The surface this binder covers on its target, a GNAT family N-acetyltransferase from Rhodobacterales, centres on a helix that exposes proline, cysteine and glycine between charged residues. Beside it lie strands bearing methionines and a glutamate, and a second helix that ends in an arginine and a glutamate before running into a loop.

Target sequence: MGAIETILSWPDSRPDTPELRPFGTGDPGRGDLGWVVQRHGDLYGAREGYDIRFEALVARILSDFVARDAGPRDRGWILQTGDMRLGCIFVVAEDDTTARLRLLLLEPFARGRGLGEKLLSTALAHARAAGFERMVLWTHAGLPEACGLYRKAGFRLLSSTPGEAFGQMMEDQEWELSLA

Starting design, a 67-residue minibinder: MNLEDLSREEKKDLLIDFMNEFADAFEELMEERGIDPRSEEGKELISLKFEVVKIFDEIWEELEAAQ

This is the structural model for those sequences.
């Protein structure tokens, strides 16, 4: 009786389920801005060799997002499990018909679990519900898994241009998805 | 496995799997060898990564055009 019941009642046998919440809400909603900036700086610094100017750009984007009291069509999300942040994604109105996807990040240890797809599908569902006709994104082509994610979601590559920024070589890419 | 027997969607899924495996392998190589991405060697490897991504993009476009 005892051993089987003890095993069956073991409280930590359930997996944690990652959840999405609005950027800047919940616990630990304070610190979201800093976390997004720091993780972009660290990950892209370590993986791509970007210098502090990239981190500064991310900080400016987020500061503007917060300060403009993002309109009813703008949204940001944090993906987390328990108190641990795993990723983020943002959608901002570029004009009346176009949404722009910003700052998609997923922690390396959270990859391979469909969570990038979860982040992107959430942003797309919002953009459709908000009445946008298309979504665009701009990226530096240093993350093959991100390109695969965009392709699987139906994005098309519009342009790819060699460049240099943040002390590093890059491939500036523009991607587009029709939401109609 | 005979690639000609795979559907277009199966080929696209396989390509995505290769892109993910390539990303993981490249990141691991840089870390294991202690290669600074800002060094001359690191910049050469990152440039090679861009060339591989372009090959994936070309294959993807061919699969789309076969429609």
């Amino acid at each position: 009786m005892g051993a089987i019941e003890t095993i069956l009642s073991w409280p930590d046998s359930r997996p944690d389920t990652p959840e999405l919440r609005p950027f800047g809400t919940g616990d630990p909603g304070r610190g979201d801005l800093g976390w997004v900036v720091q993780r972009h700086g660290d990950l892209y610094g370590a993986r791509e060799g970007y210098d502090i100017r990239f981190e500064a750009l991310v900080a400016r984007i987020l500061s503007d997002f917060v300060a403009r009291d993002a309109g009813p069509r703008d949204r940001g999300w944090i993906l987390q499990t328990g108190d641990m942040r795993l990723g983020c994604i943002f959608v901002v109105a570029e004009d009346d018909t176009t949404a722009r996807l910003r700052l998609l990040l997923l922690e390396p240890f959270a990859r391979g679990r469909g969570l990038g797809e979860k982040l992107l599908s959430t942003a797309l569902a919002h953009a459709r519900a908000a009445g946008f006709e298309r979504m665009v994104l701009w990226t530096h082509a240093g993350l093959p898994e991100a390109c695969g994610l965009y392709r699987k979601a139906g994005f098309r590559l519009l342009s790819s241009t060699p460049g240099e920024a943040f002390g590093q070589m890059m491939e500036d890419q523009e991607w587009e998805l029709s939401l109609a | 496995m005979n690639l000609e027997d795979l559907s277009r969607e199966e080929k696209k899924d396989l390509l995505i799997d290769f892109m993910n495996e390539f990303a993981d392998a490249f990141e691991e190589l840089m870390e294991e060898r202690g290669i600074d991405p800002r060094s001359e060697e690191g910049k050469e490897l990152i440039s090679l990564k861009f060339e591989v991504v372009k090959i994936f993009d070309e294959i993807w476009e061919e699969l789309e055009a076969a429609q």

All structures here are predicted, and every effect on binding is computed from them rather than measured.

At the start, the binder's first helix lays Ile16, Met19, Phe22 and Ala23 along the target helix from Pro144 to Lys152, while Glu27 pairs with target Arg47 and Arg111. Pro37 and Arg38, in the binder's loop, cover target Gly49. The second helix runs from target Glu48, past Pro144, to Arg151. Mutations are always in the binder, and each variant is compared with its parent, the best design up to that point.

Consider tyrosine in place of Phe22 and threonine in place of Val53. Relative to the parent, predicted affinity is greatly lowered. Both original side chains rest on target Pro144, one from each binder helix, and the variant cannot be placed reliably on the target. Each mutation brings a hydroxyl to a nonpolar contact, where shedding its water may be costly.

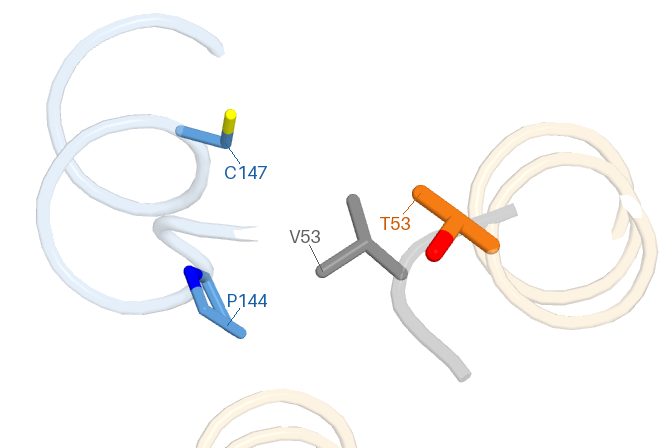
Threonine in place of Val53 near target Pro144 and Cys147, with the old side chain gray, the new one orange and target residues blue. These views use one predicted model apiece and draw its polar contacts as dashes; the description keeps to bonds found in a majority of the models.

With tyrosine in place of Lys49 and aspartate in place of Trp60, the binder is predicted to bind far less tightly. Lys49 forms a salt bridge with target Glu48 and a hydrogen bond to the Gly142 backbone, while Trp60 lies against target Arg151. No convincing complex emerges. Losing either the positive charge or the broad ring could be responsible.

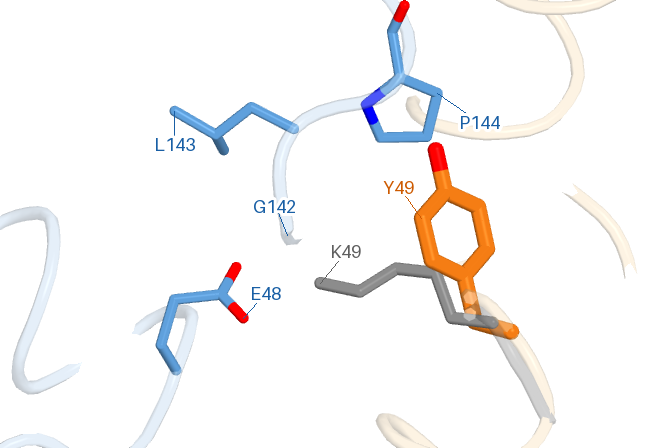
Tyrosine in place of Lys49, laid onto the parent's pose beside target Glu48, Gly142 and Pro144.

Bearing only threonine in place of Val53, the binder is expected to bind much less strongly. Valine's contact with target Pro144 gives way to an uncertain pose. The two side chains are nearly the same shape, so exchanging a methyl for a hydroxyl is apparently enough to unsettle this parent, even with Phe22 intact.

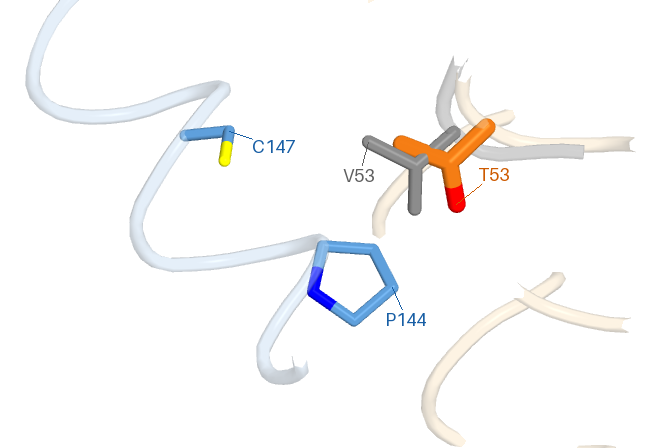
Threonine in place of Val53, laid onto the parent's pose beside target Pro144 and Cys147.

Set against the parent, a variant with phenylalanine in place of Asp57 and aspartate in place of Glu61 is far inferior in computed binding. Both original acids form salt bridges with target Arg151. One is now a rigid, uncharged ring and the other is shorter, which could loosen the hold on that arginine, though there is no dependable pose to inspect.

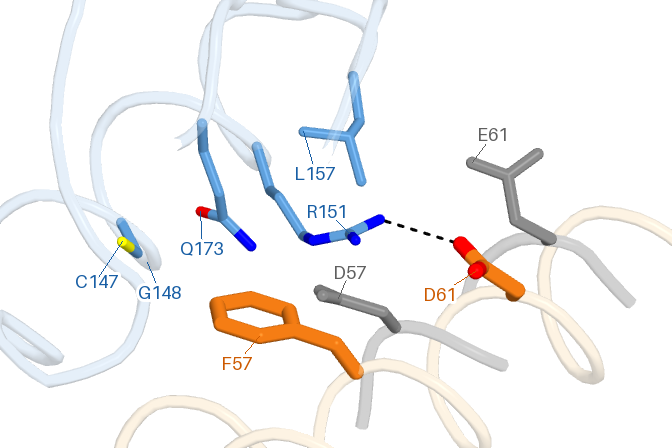
Phenylalanine in place of Asp57 and aspartate in place of Glu61, near target Cys147, Arg151 and Leu157.

Take leucine in place of Phe22, tryptophan in place of Phe50 and proline in place of Lys54. Predicted affinity is lowered. In the parent, Phe22 touches target Pro144, Phe50 spans Ala141, Gly142, Met169 and Met170, and Lys54 pairs with Glu171. The variant's placement is doubtful. Proline removes the charge and tends to break helices, making it a suspect, but the changes in bulk may also matter.

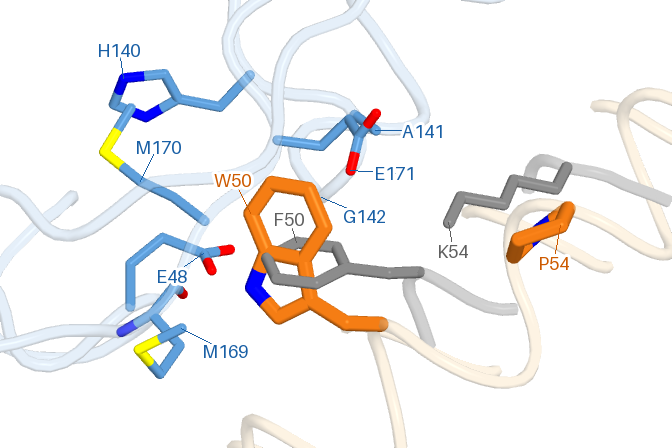
Tryptophan in place of Phe50 and proline in place of Lys54, near target Ala141, Met169, Met170 and Glu171.

With isoleucine in place of Ser47 and valine in place of Trp60, the modelled binder holds the target far less tightly. Ser47 only grazes target Met169, whereas Trp60 covers Arg151, and the variant finds no settled position. A second failure involving Trp60 suggests that its ring matters, although both new residues are also beta-branched, which can strain a helix.

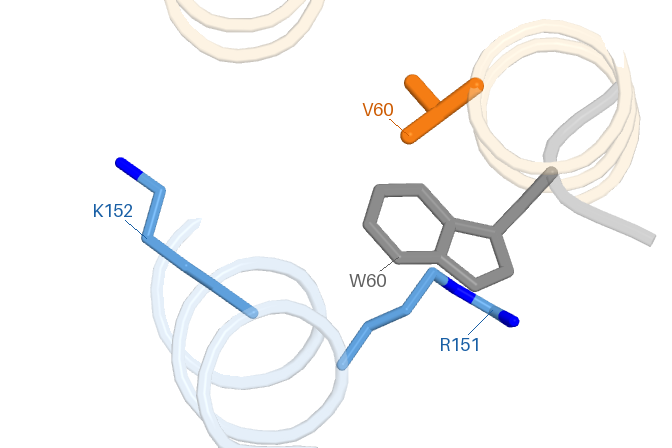
Valine in place of Trp60, near target Arg151 and Lys152.

Bearing valine in place of Arg8, histidine in place of Phe50 and threonine in place of Val53, the binder is predicted to bind more strongly. Position 8 makes no lasting target contact before or after. His50 gives up phenylalanine's packing on target Ala141 and the methionines, but stays against Gly142 and hydrogen-bonds to Glu48. Thr53 sits on target Cys147, and binder Met19 extends to Pro144, while binder Pro37 loses its contacts with Glu48 and Gln168.

The threonine that fails alone is thus accommodated in this company. Perhaps the smaller, polar histidine one turn away lets the helix seat differently, but no variant separates its effect from that of Val8. All three mutations pass into the new parent.

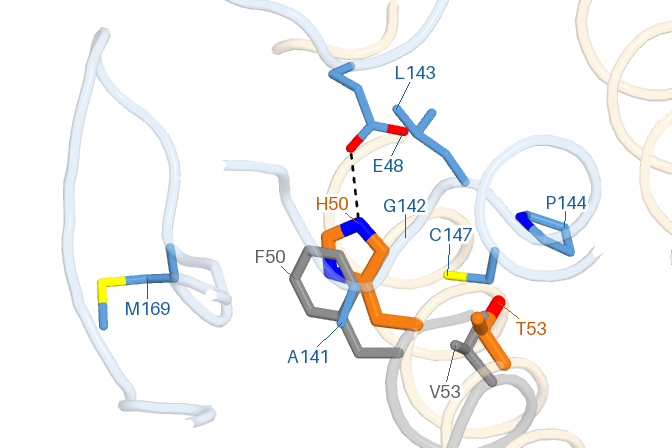
Histidine in place of Phe50 and threonine in place of Val53, near target Glu48, Gly142, Pro144 and Cys147.

A variant with serine in place of Glu27 proves inferior to this parent in predicted binding. The glutamate bridges target Arg47 and Arg111, whereas serine scarcely reaches Arg47. The first helix finds other contacts, including a salt bridge from Asp13 to target Lys152, but Met19 leaves Cys147 and Gly148, and Phe22 leaves Pro144. The long acid seems to hold this helix in position, despite the like charge of target Glu145 nearby.

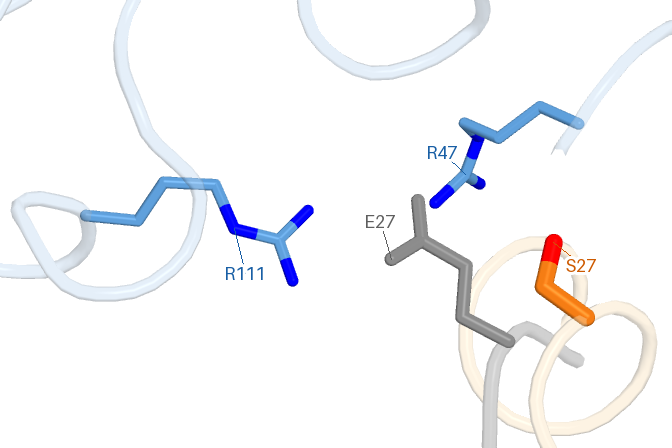
Serine in place of Glu27, near target Arg47 and Arg111.

Consider proline in place of Ile16 and histidine in place of Glu27. Computed affinity falls below the parent's. Pro16 meets target Gly148 and Lys152, and His27 rests on Ala46 and Arg47 without the glutamate's salt bridges. Binder Asp24 takes up Arg47 and Asn20 engages Glu145, yet Met19 and Phe22 lose the same contacts as with Ser27. That pattern points to the missing acid, though proline may also distort the helix.

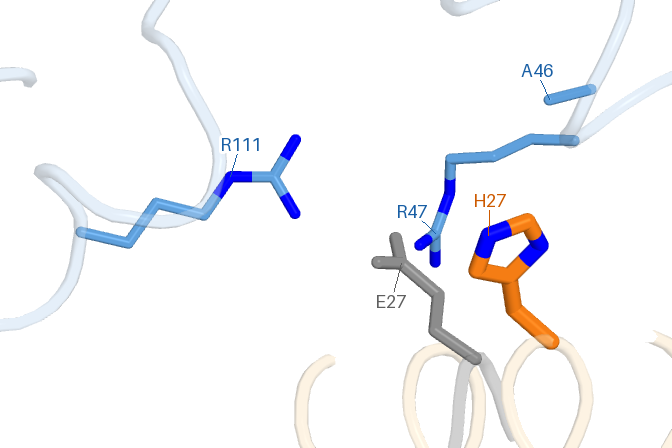
Histidine in place of Glu27, near target Ala46, Arg47 and Arg111.

With glutamate in place of each of Pro37, Lys43 and Ile46, the binder is expected to bind far less tightly. These residues touch target Gly49, Gln168 and Glu48 respectively, and the variant has no trustworthy pose. Three new carboxylates around Glu48 probably repel it and one another, and the loop also loses proline's rigidity.

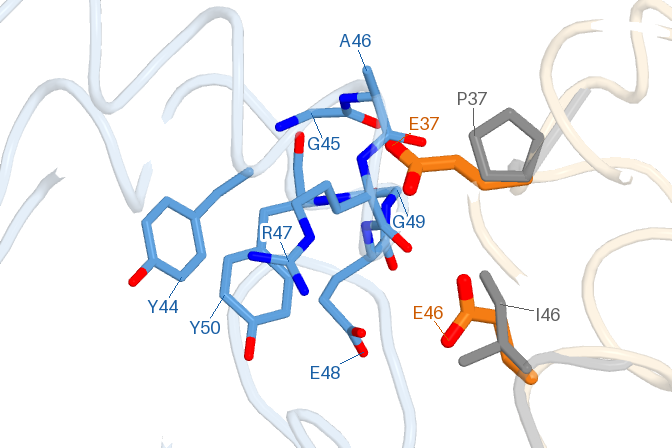
Glutamate in place of Pro37 and Ile46, laid onto the parent's pose near target Arg47, Glu48 and Gly49.

Carrying isoleucine in place of Thr53, the modelled binder binds less strongly. Threonine lies against target Cys147, but isoleucine merely brushes Gly142. Across the binder, Met19 loses target Gly148, Phe22 loses Pro144 and Glu27 loses Arg111. The larger side chain may prop the helices away from the surface, outweighing any benefit of being more hydrophobic.

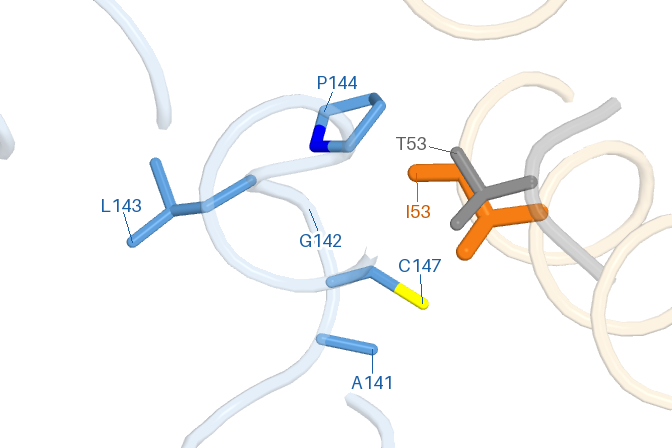
Isoleucine in place of Thr53, near target Gly142, Pro144 and Cys147.

When arginine in place of Lys49 is set against the parent, predicted binding is superior. Arginine keeps the salt bridge to target Glu48, the hydrogen bond to the Gly142 backbone and the packing on Gly142 and Pro144, although it approaches the like-charged Arg47. Binder Pro37 regains Glu48 and its backbone hydrogen bond to Gln168, while His50 trades its bond to Glu48 for contact with Met170. Arginine's longer reach may let these neighbours settle better. This variant becomes the parent.

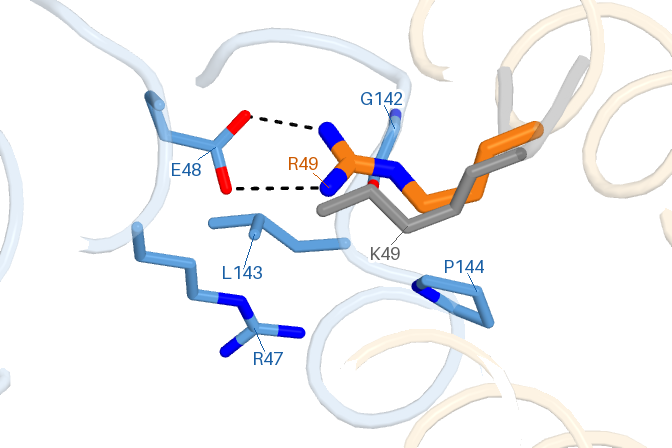
Arginine in place of Lys49, near target Arg47, Glu48, Gly142 and Pro144.

Take histidine in place of Asn20 and asparagine in place of Thr53. Predicted affinity drops sharply. His20 makes fuller contact with target Glu145, but Asn53 only skims Gly142 and Pro144, where threonine now sits on both Pro144 and Cys147. Despite some peripheral gains, binder Met19, Phe22 and Ala23 each lose a contact. The resemblance to the Ile53 variant suggests a poor fit at position 53, without clearing His20.

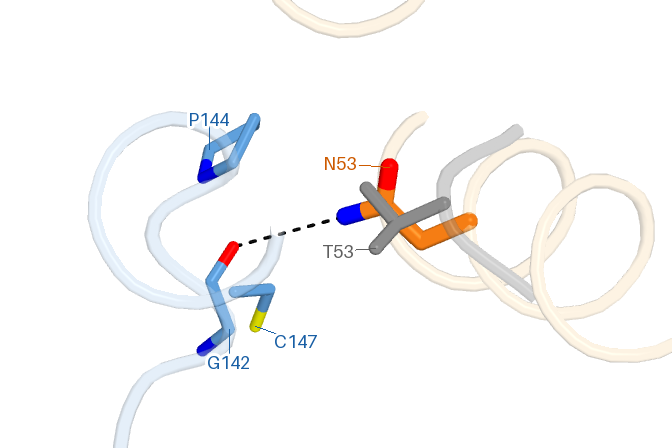
Asparagine in place of Thr53, near target Gly142, Pro144 and Cys147.

With leucine in place of Asp57 and aspartate in place of Glu61, the binder is predicted to bind more tightly. Leucine gives up a salt bridge to nestle against target Cys147, Arg151 and Trp175, while Asp61 maintains the other bridge to Arg151. Binder His50 and Lys54 also close onto Glu171, and Ile16 shifts from Lys152 to Gly148. One acid seems sufficient here, freeing position 57 for hydrophobic packing. The earlier failure of phenylalanine alongside Asp61 could reflect its shape or its different parent. Both mutations are carried forward.

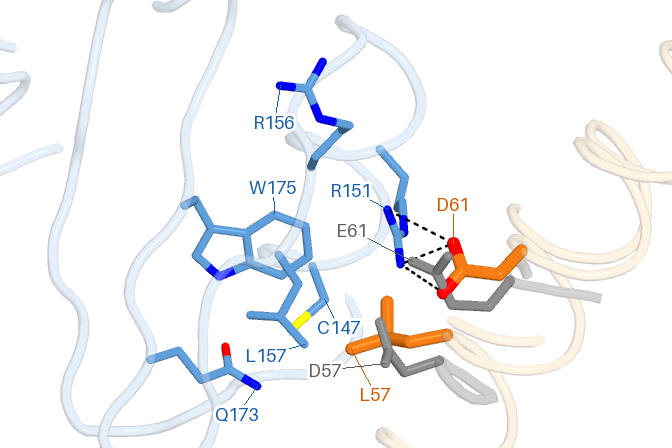
Leucine in place of Asp57 and aspartate in place of Glu61, near target Cys147, Arg151 and Trp175.

Bearing asparagine in place of Ile16, serine in place of Ala23 and arginine in place of His50, the binder is computed to bind less strongly. Asn16 touches target Lys152 instead of Gly148, and Ser23 adds hydrogen bonds to Arg47 and Glu145. Arg50 loses histidine's packing on target Glu171 but gains a salt bridge to Glu48 and a bond to the Met169 backbone. These contacts do not readily explain the decline; burying polar groups may cost more than their bonds repay.

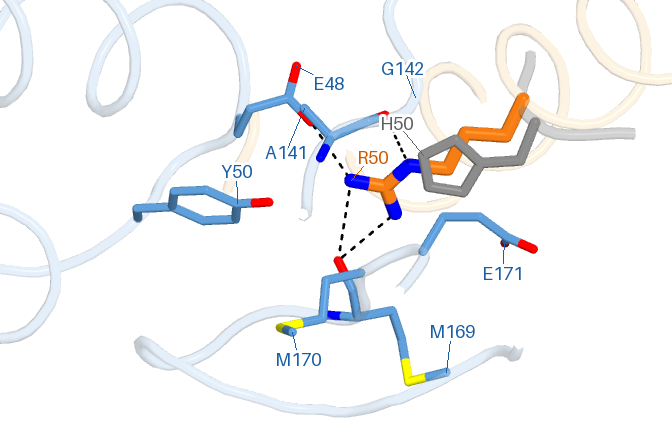
Arginine in place of His50, near target Glu48, Ala141, Met169 and Met170.

A variant with glycine in place of Ala23 is practically indistinguishable from the parent in predicted binding. Alanine's contact with target Pro144 and Glu145 dwindles to a light touch, so its methyl group appears to contribute little. The parent keeps alanine.

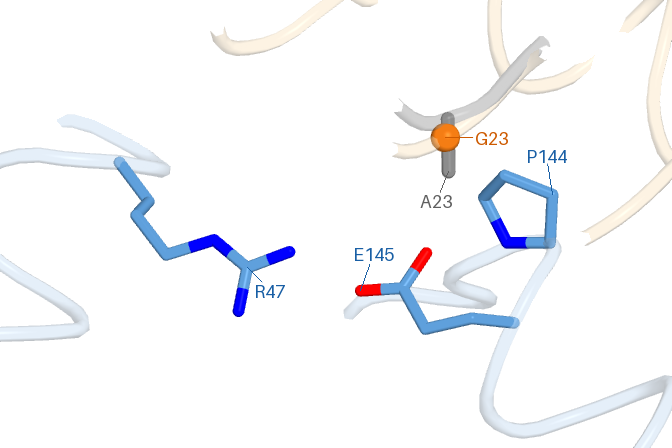
Glycine in place of Ala23, near target Arg47, Pro144 and Glu145.

Consider glutamine in place of Met19. Predicted affinity is greatly lowered. Methionine spreads over target Pro144, Cys147 and Gly148, which glutamine hardly engages. The second helix suffers too, as Thr53 leaves Cys147, His50 leaves Glu171, and Lys54 loses its salt bridge to that glutamate. Since the two side chains are similar in length, the likely trouble is an amide on a nonpolar patch.

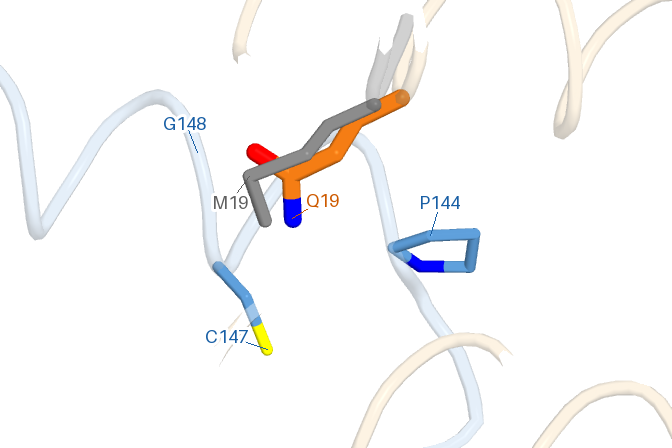
Glutamine in place of Met19, near target Pro144, Cys147 and Gly148.

The best design overall carries Val8, Arg49, His50, Thr53, Leu57 and Asp61. Its interface is modelled with confidence, and its predicted binding is far better than that of the starting design.

Final sequence: MNLEDLSVEEKKDLLIDFMNEFADAFEELMEERGIDPRSEEGKELISLRHEVTKIFLEIWDELEAAQ

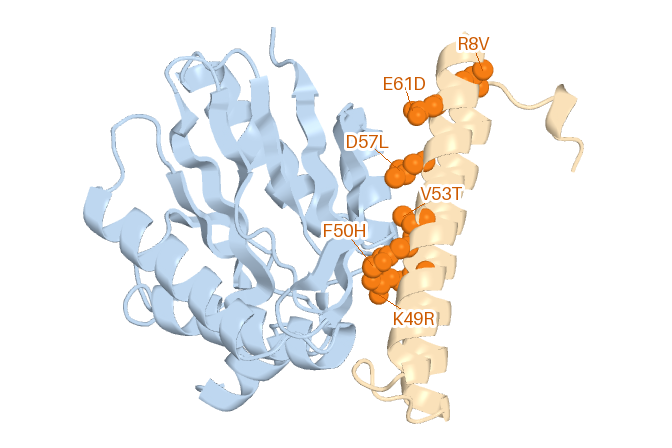
The whole final complex, with the target pale blue, the binder pale orange and side chains that differ from the start as orange spheres.

For this target, the predictions favor a close, mostly nonpolar fit over Pro144, Cys147 and Gly148. The binder supplies it with a flexible hydrophobic side chain at Met19, supported by Phe22, and with Leu57 reaching to target Trp175. Position 53 is best kept compact, and the choice depends on context: threonine fails alone in the starting design, yet outperforms isoleucine once His50 and Val8 are present.

Around that centre, the predictions favor complementary charges: a long acid at binder position 27 for target Arg47 and Arg111, arginine at 49 for Glu48, lysine at 54 for Glu171, and an acid at 61 for Arg151. Binder Trp60 against Arg151, His50 at the Ala141 backbone and Pro37 over Gly49 complete the interface, though these positions, like 22, 54, 57 and 61, are only mutated in combination. The models argue against an amide at 19, extra bulk at 53, loss of the acid at 27 and, less certainly, prolines within the helices or clustered acids near target Glu48. New polar contacts at the rim do not make up, in these predictions, for lost packing at the centre.